Researcher: The target is a pentapeptide repeat-containing protein from a Flavobacteriales bacterium.

Target sequence: MIRTYHEDRTFNAGELRPEAFAGAEFERCAFRNGAWMEADLSKARFTDCTFEQCDLSNAVIDGTGYRTVRFAGCKLLGNRFDRCNPFLLRLSFEQCRLDFASFSTLMLKNTRFTGCSLVEVDFAGAGLSNAQFNDCDLSGALFDGTDLTNADLRTAHGFIIDPGTSRIKGAHFALHGLPGLLMQHGIHVEG

Starting binder sequence: MSEEEKRDAEALARAIENFVKWLLKRGHHYSDEHIEEIMERFKSEKSPDVYAEVLSRLNRLIR

Co-folded model of the target and the binder:
Amino acid sequence: MIRTYHEDRTFNAGELRPEAFAGAEFERCAFRNGAWMEADLSKARFTDCTFEQCDLSNAVIDGTGYRTVRFAGCKLLGNRFDRCNPFLLRLSFEQCRLDFASFSTLMLKNTRFTGCSLVEVDFAGAGLSNAQFNDCDLSGALFDGTDLTNADLRTAHGFIIDPGTSRIKGAHFALHGLPGLLMQHGIHVEG
Amino acid sequence: MSEEEKRDAEALARAIENFVKWLLKRGHHYSDEHIEEIMERFKSEKSPDVYAEVLSRLNRLIR
Repeated sequence: MIRTYHEDRTFNAGELRPEAFAGAEFERCAFRNGAWMEADLSKARFTDCTFEQCDLSNAVIDGTGYRTVRFAGCKLLGNRFDRCNPFLLRLSFEQCRLDFASFSTLMLKNTRFTGCSLVEVDFAGAGLSNAQFNDCDLSGALFDGTDLTNADLRTAHGFIIDPGTSRIKGAHFALHGLPGLLMQHGIHVEG
Repeated sequence: MSEEEKRDAEALARAIENFVKWLLKRGHHYSDEHIEEIMERFKSEKSPDVYAEVLSRLNRLIR
């Protein structure tokens, strides 16, 4: 099957129909201000691409390849990254709303989240060693069997992480975040 | 409610419904307190109509 291929393109709002994603290949492309809610990105492949100020909420990303992709200022509500193609997976997120997304079981070593809303995100079983959560809201995020070895959570807030089920060796926390490591034990924190 | 605000609310409601269905299939239990936290987020972001719709969807999924 011949895949549609784009290289070195910038697609501004209205320049790419949502139907153009599925199965297509994009290399060194930029996508800006796209309104692609519920778009079918299944089996698309993105290599060295950027999404800026796009709405990809509830996009279908089954089998989608993310081979070095940066999302900046994007809405990614409900994106099931756990269903993407994990081959050469490399992602970064800046100023994104990822509420209710899933990264369950993905290998996300060194992944950077900056200024993101990660409310109710599923990180169960994810490999997040050396990941950074800079200025992120992790309220309700699920950490269960999650590898956070050496992860940086100093500026993150709202998280509850059970050290008995997730690896936190070498992870960085601010003092105000430490109660989030113990709340599942029913303690009361004063002060 | 603007057409954009309505689209945003529907997208969030769909994201919540799909996510909750997935977690319930994995045996995840939503406490009343957890449900309230989710609903408070919607209350601060959206109109009463959106709040009522989200609450209805969550109650059907959890019940």

Modeller: Every structure and outcome here comes from computation, and none from measurement.

Researcher: The binder's F42, in helix 2, has no lasting contact with the target. Suppose F42→Y were present. Would the prediction be for a poorer binder?

Modeller: No, a better one. Y42 hydrogen-bonds to the target's D99 and rests against its F100. Tyrosine keeps the aromatic ring and adds a hydroxyl, which probably anchors the ring by giving the aspartate a partner. This candidate becomes the parent sequence, on which further replacements are made.

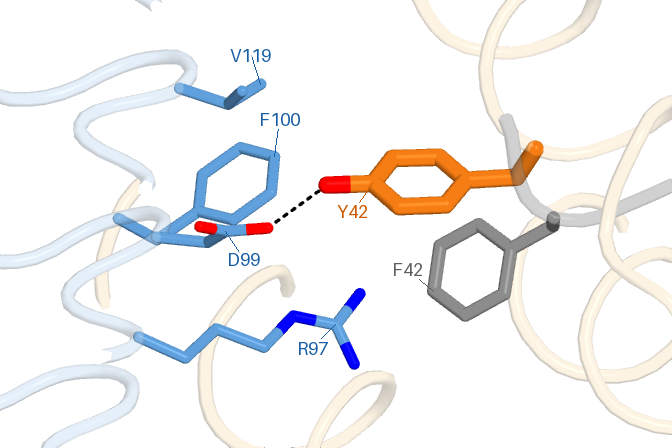
F42→Y near the target's R97, D99, F100 and V119, with the old side chain gray, the new one orange and target residues blue. Each close-up shows one of several predicted models, with close polar atoms joined by dashes; the text goes by what most predictions agree on, which may be fewer bonds.

Researcher: Also in helix 2, I38 lies against the target's E120. Is the I38→T candidate predicted to be better, worse or the same as the parent sequence?

Modeller: Much worse, so I38 stays. The complex cannot be placed reliably, leaving no new contacts to describe. Threonine is branched like isoleucine but smaller and polar, so the position may need more nonpolar bulk.

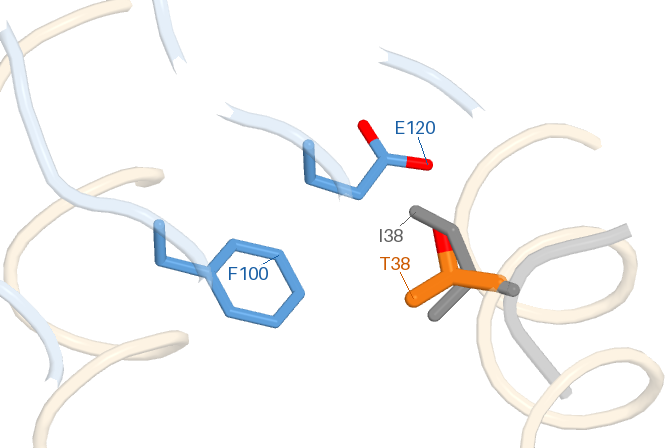
I38→T with the target's F100 and E120.

Researcher: In helix 1, L12 touches the target's L77 and F100. What would you expect from L12→V?

Modeller: Expect far weaker binding, with no dependable model of the complex. Valine is still hydrophobic, but it is shorter and less comfortable in a helix. Leucine's reach to that nonpolar patch may be what matters, and we keep it.

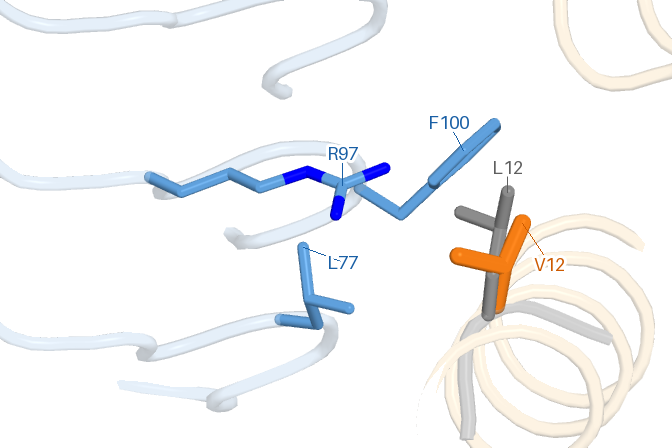
L12→V with the target's L77, R97 and F100.

Researcher: Further along helix 1, W22 leans on the target's R80 and D122. Does W22→Y do anything to binding?

Modeller: Yes, it strengthens predicted binding. Y22 keeps both neighbours, adds contact with the target's S102, and hydrogen-bonds to S102 and D122. The binder's F19 also picks up contact with the target's E120. A smaller ring tipped with a hydroxyl seems to suit this polar patch, and Y22 joins the parent sequence.

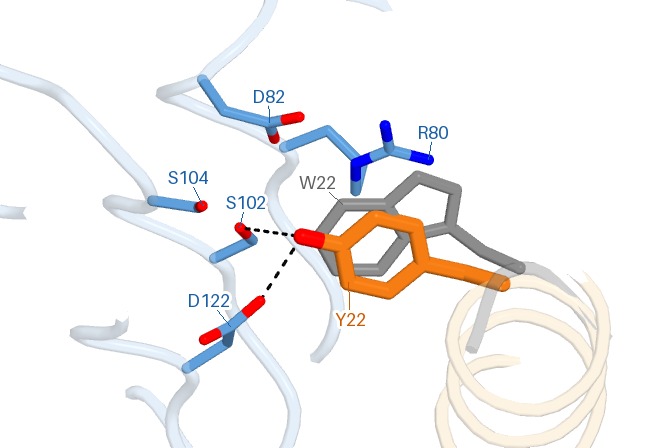
W22→Y among the target's R80, D82, S102, S104 and D122.

Researcher: Its neighbour L23 only grazes the target's D122 and L142. Does L23→N bring about stronger binding than the parent sequence has?

Modeller: No, predicted binding weakens sharply, and L23 stays. N23 just brushes D122, while the binder's F19 loses that residue and Y22 loses both its packing and its hydrogen bond with the target's S102. Leucine probably holds these aromatic side chains in position, which polar asparagine, a poor helix former, may be unable to do.

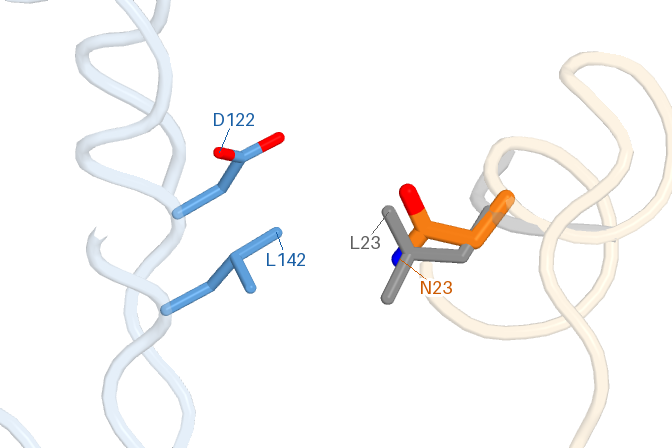
L23→N with the target's D122 and L142.

Researcher: H28, in a binder loop, makes no consistent target contact. Suppose H28→Q were present. Would this be a poorer binder?

Modeller: Yes, a poorer one in the prediction, so we retain histidine. Q28 has no regular target partner either, and the contacts don't explain the loss.

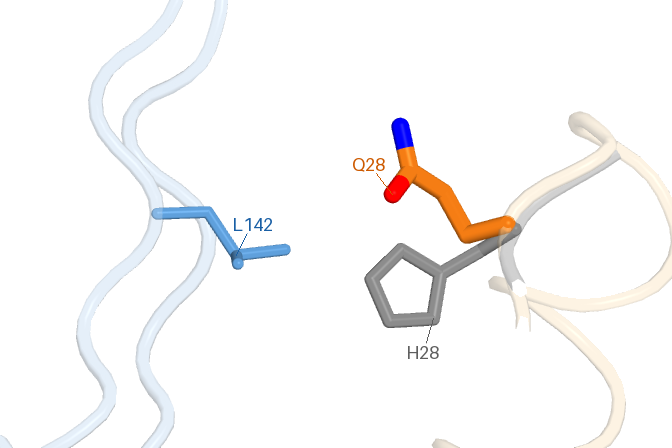
H28→Q with the target's L142.

Researcher: R14 in helix 1 touches the target's E38 and N58, forming a salt bridge with E38. Is R14→E better, worse or the same?

Modeller: About the same, as modelled. E14 still lies against N58 but gives up E38. Since even reversing the charge is tolerated, that salt bridge probably contributes little. The parent sequence keeps R14.

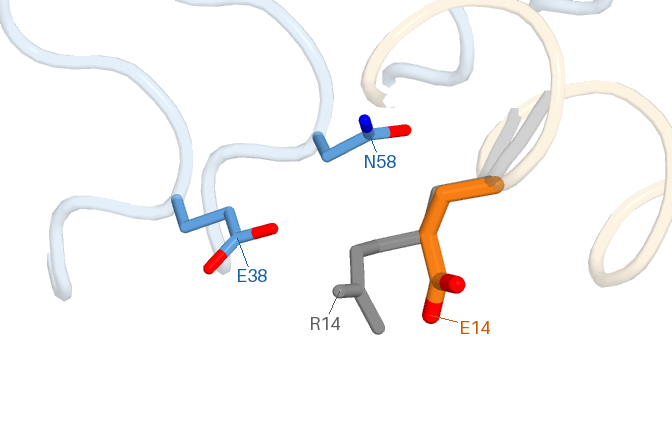
R14→E with the target's E38 and N58.

Researcher: A11, in the same helix, makes a backbone hydrogen bond to the target's N58. What would you expect if A11→I were applied?

Modeller: Expect stronger binding, probably. I11 preserves that bond and reaches the target's M37, a good nonpolar match for isoleucine. The binder also loses D8's salt bridge to the target's K75, L12's contact with F100 and R14's packing against E38, but the added hydrophobic contact apparently outweighs these. I11 is carried forward.

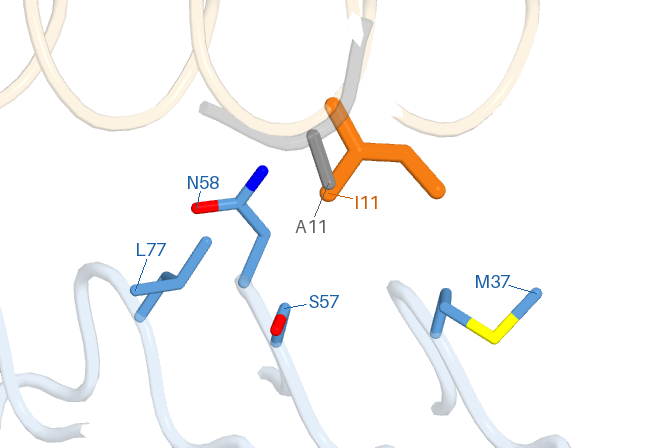
A11→I beside the target's M37, S57, N58 and L77.

Researcher: F19 in helix 1 sits against the target's F100, E120 and D122. Does F19→V affect binding at all?

Modeller: Yes, it greatly weakens computed binding. V19 reaches only F100. The binder's L12 comes off the target's L77, and Y22 loses its hold on S102, hydrogen bond included, although H34 gains packing against the target's E120. The broad ring likely fills a space that valine cannot, keeping the helix seated on either side. F19 remains.

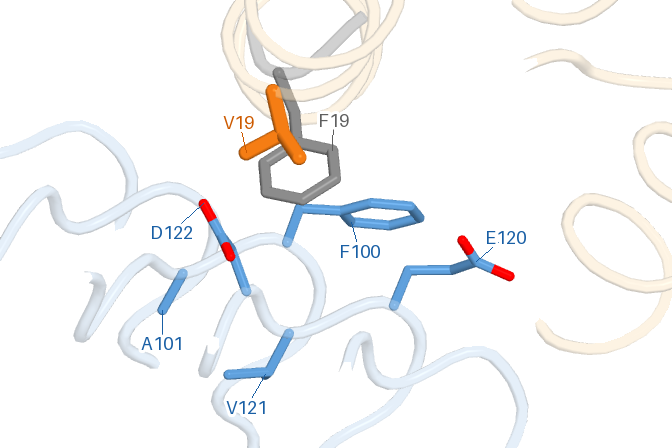
F19→V with the target's F100, A101, E120, V121 and D122.

Researcher: D8, early in helix 1, is close to the target's similarly charged D55. Does D8→R give stronger binding?

Modeller: No, predicted binding matches the parent sequence, which keeps D8. R8 ends up near the target's positive K75. With both charges present on this part of the target, the replacement may simply trade one repulsion for another.

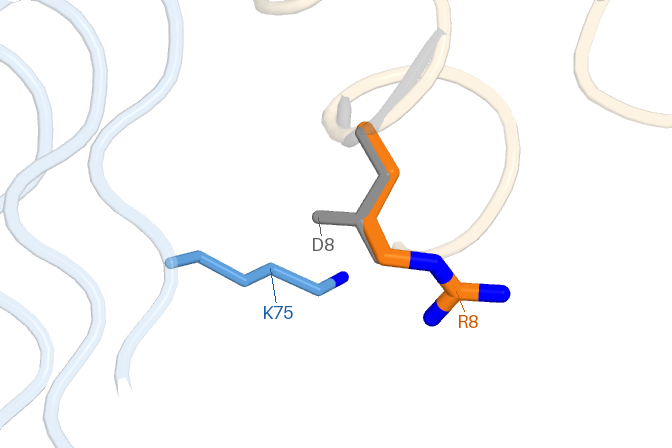
D8→R with the target's K75.

Researcher: H34 in helix 2 hydrogen-bonds to the target's E120. Suppose we had H34→Y. Would the binder be poorer?

Modeller: Yes, it is predicted to be poorer, so H34 stays. Y34 loses the hydrogen bond and only skims the target's F100 and E120. The binder's L23 settles against the target's L142, but L12 loses L77. Tyrosine may be too long to offer its hydroxyl to the glutamate where histidine offers a ring nitrogen.

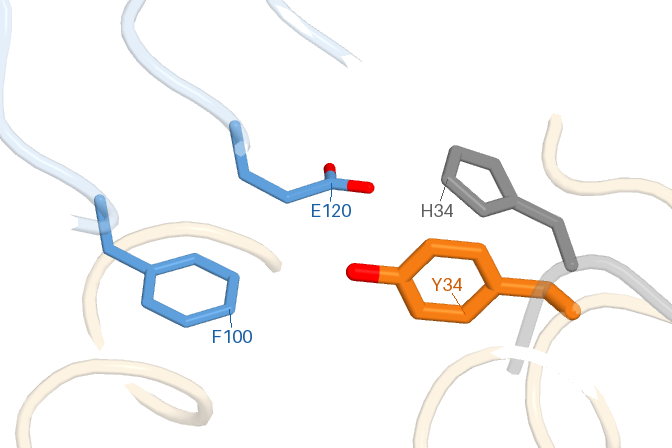
H34→Y with the target's F100 and E120.

Researcher: A15 in helix 1 rests on the target's L77. How does A15→Y compare with the parent sequence: better, worse or the same?

Modeller: Far worse in the prediction, which yields no trustworthy bound arrangement. If even alanine's methyl group touches the target, the helix must pass very close, and a tyrosine ring probably has no room. We keep A15.

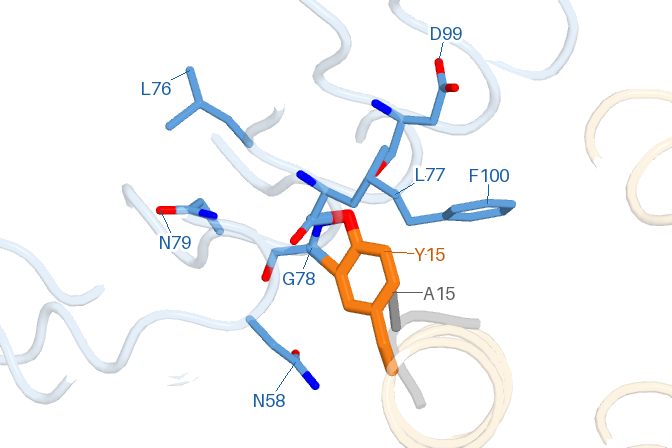
A15→Y with nearby target residues including N58, L77, G78 and F100.

Researcher: V54 in helix 3 has no persistent contact with the target. What would you expect of V54→L?

Modeller: Expect stronger binding, and L54 enters the parent sequence. It makes no persistent target contact either, so the interface offers no explanation. Leucine favors helices more than valine does and might steady the binder's own fold, but that is conjecture.

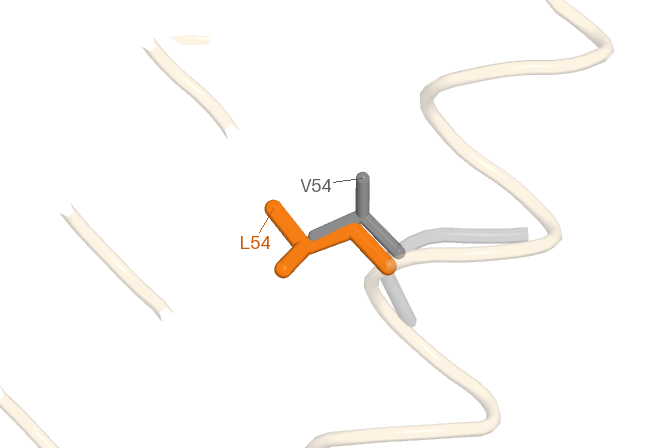
V54→L, with no target residue near enough to be drawn.

Researcher: Back in helix 1, R14 still has its salt bridge to the target's E38. Does R14→K do anything to binding?

Modeller: Not really, it is predicted to be neutral. K14 keeps the bridge, and the binder's I11 gains contact with E38. Arginine, lysine and glutamate all fare similarly here, suggesting that the position is indifferent to charge. R14 is retained.

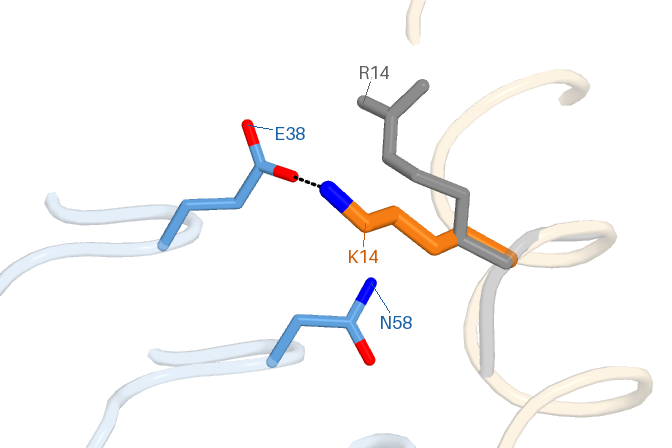
R14→K with the target's E38 and N58.

Researcher: I16 in helix 1 presses against the target's F100. Does I16→M result in stronger binding?

Modeller: No, modelled binding weakens, and I16 stays. M16 still touches F100, and the binder's L12 even regains contact with it, so the contacts alone don't account for this. Perhaps flexible methionine fits less snugly than the stiffer, branched isoleucine.

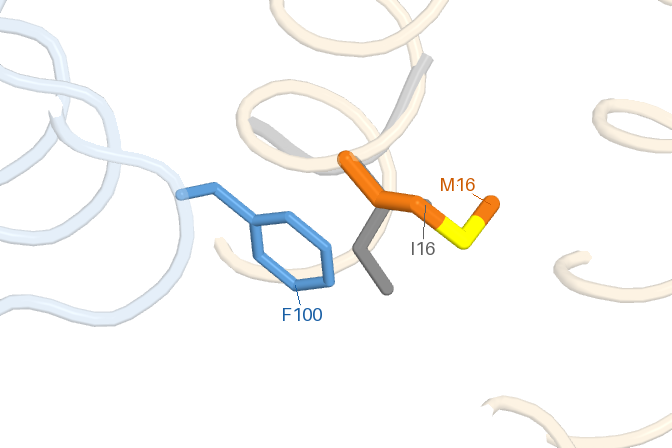
I16→M with the target's F100.

Researcher: E10 in helix 1 has no regular partner on the target. Suppose E10→R were present. Would the binder become poorer?

Modeller: No, it is predicted to be about as good as before. R10 finds no partner either, which is probably why its charge matters so little. The parent sequence keeps E10.

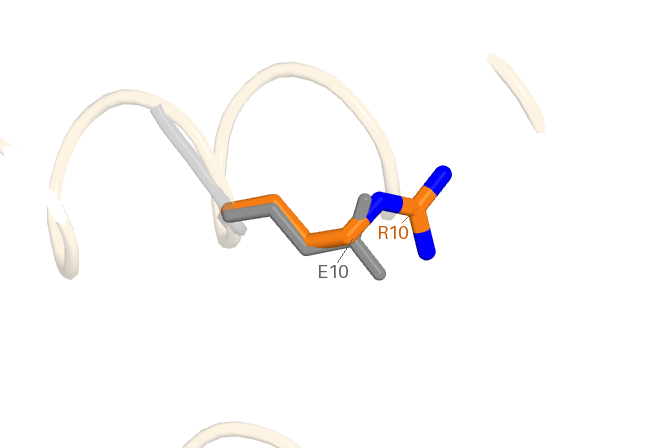
E10→R, with no target residue within drawing range.

Researcher: R26 in helix 1 hydrogen-bonds to the target's S104 and forms a salt bridge with its D122. Is R26→K better, worse or the same?

Modeller: The same, by prediction. K26 makes both interactions, so either long, positive side chain seems to serve. The binder's R7 loses contact with the target's M37 at no evident cost. R26 stays.

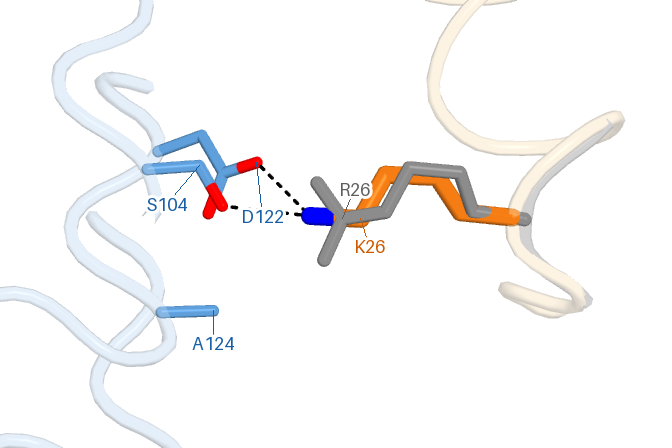
R26→K with the target's S104, D122 and A124.

Researcher: Which design comes out best overall?

Modeller: The one carrying A11→I/W22→Y/F42→Y/V54→L. It is predicted to bind far better than the starting binder, and its interface is modelled with confidence.

Final sequence: MSEEEKRDAEILARAIENFVKYLLKRGHHYSDEHIEEIMERYKSEKSPDVYAELLSRLNRLIR

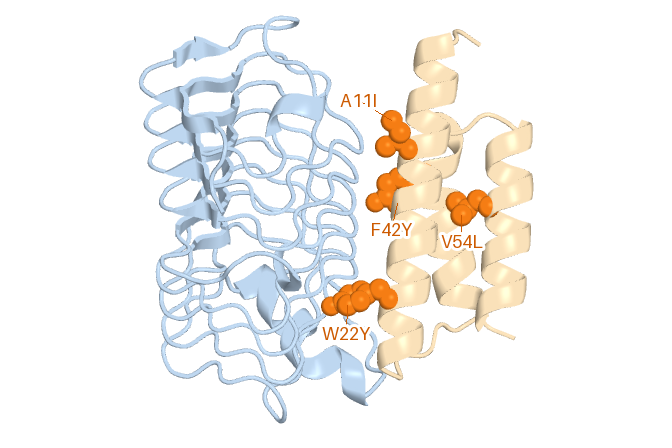
The whole final complex, with the target pale blue, the binder pale orange and side chains that differ from the start as orange spheres.

Researcher: What does this target want from a binder?

Modeller: The predictions favor closely fitted nonpolar side chains along helix 1: isoleucine at 11 for the target's M37, leucine at 12 and small alanine at 15 for its L77, and isoleucine at 16 and phenylalanine at 19 for its F100. From helix 2, I38 covers the target's F100 and E120.

Around these, they favor well-placed hydrogen bonds, from the binder's Y22 to the target's S102 and D122, from Y42 to D99, and from H34 to E120. Arginine or lysine at 26 suits the target's S104 and D122. The binder's R41 and E45 form salt bridges to the target's D137 and R97, though their worth is untested. L23, H28 and L54 are preferred despite little or no direct contact, while reversing the charge at 8, 10 or 14 makes little difference.

Above all, the predictions argue against shrinking the side chains at 12 and 19, putting smaller polar ones at 23 and 38, or crowding position 15 with a large ring.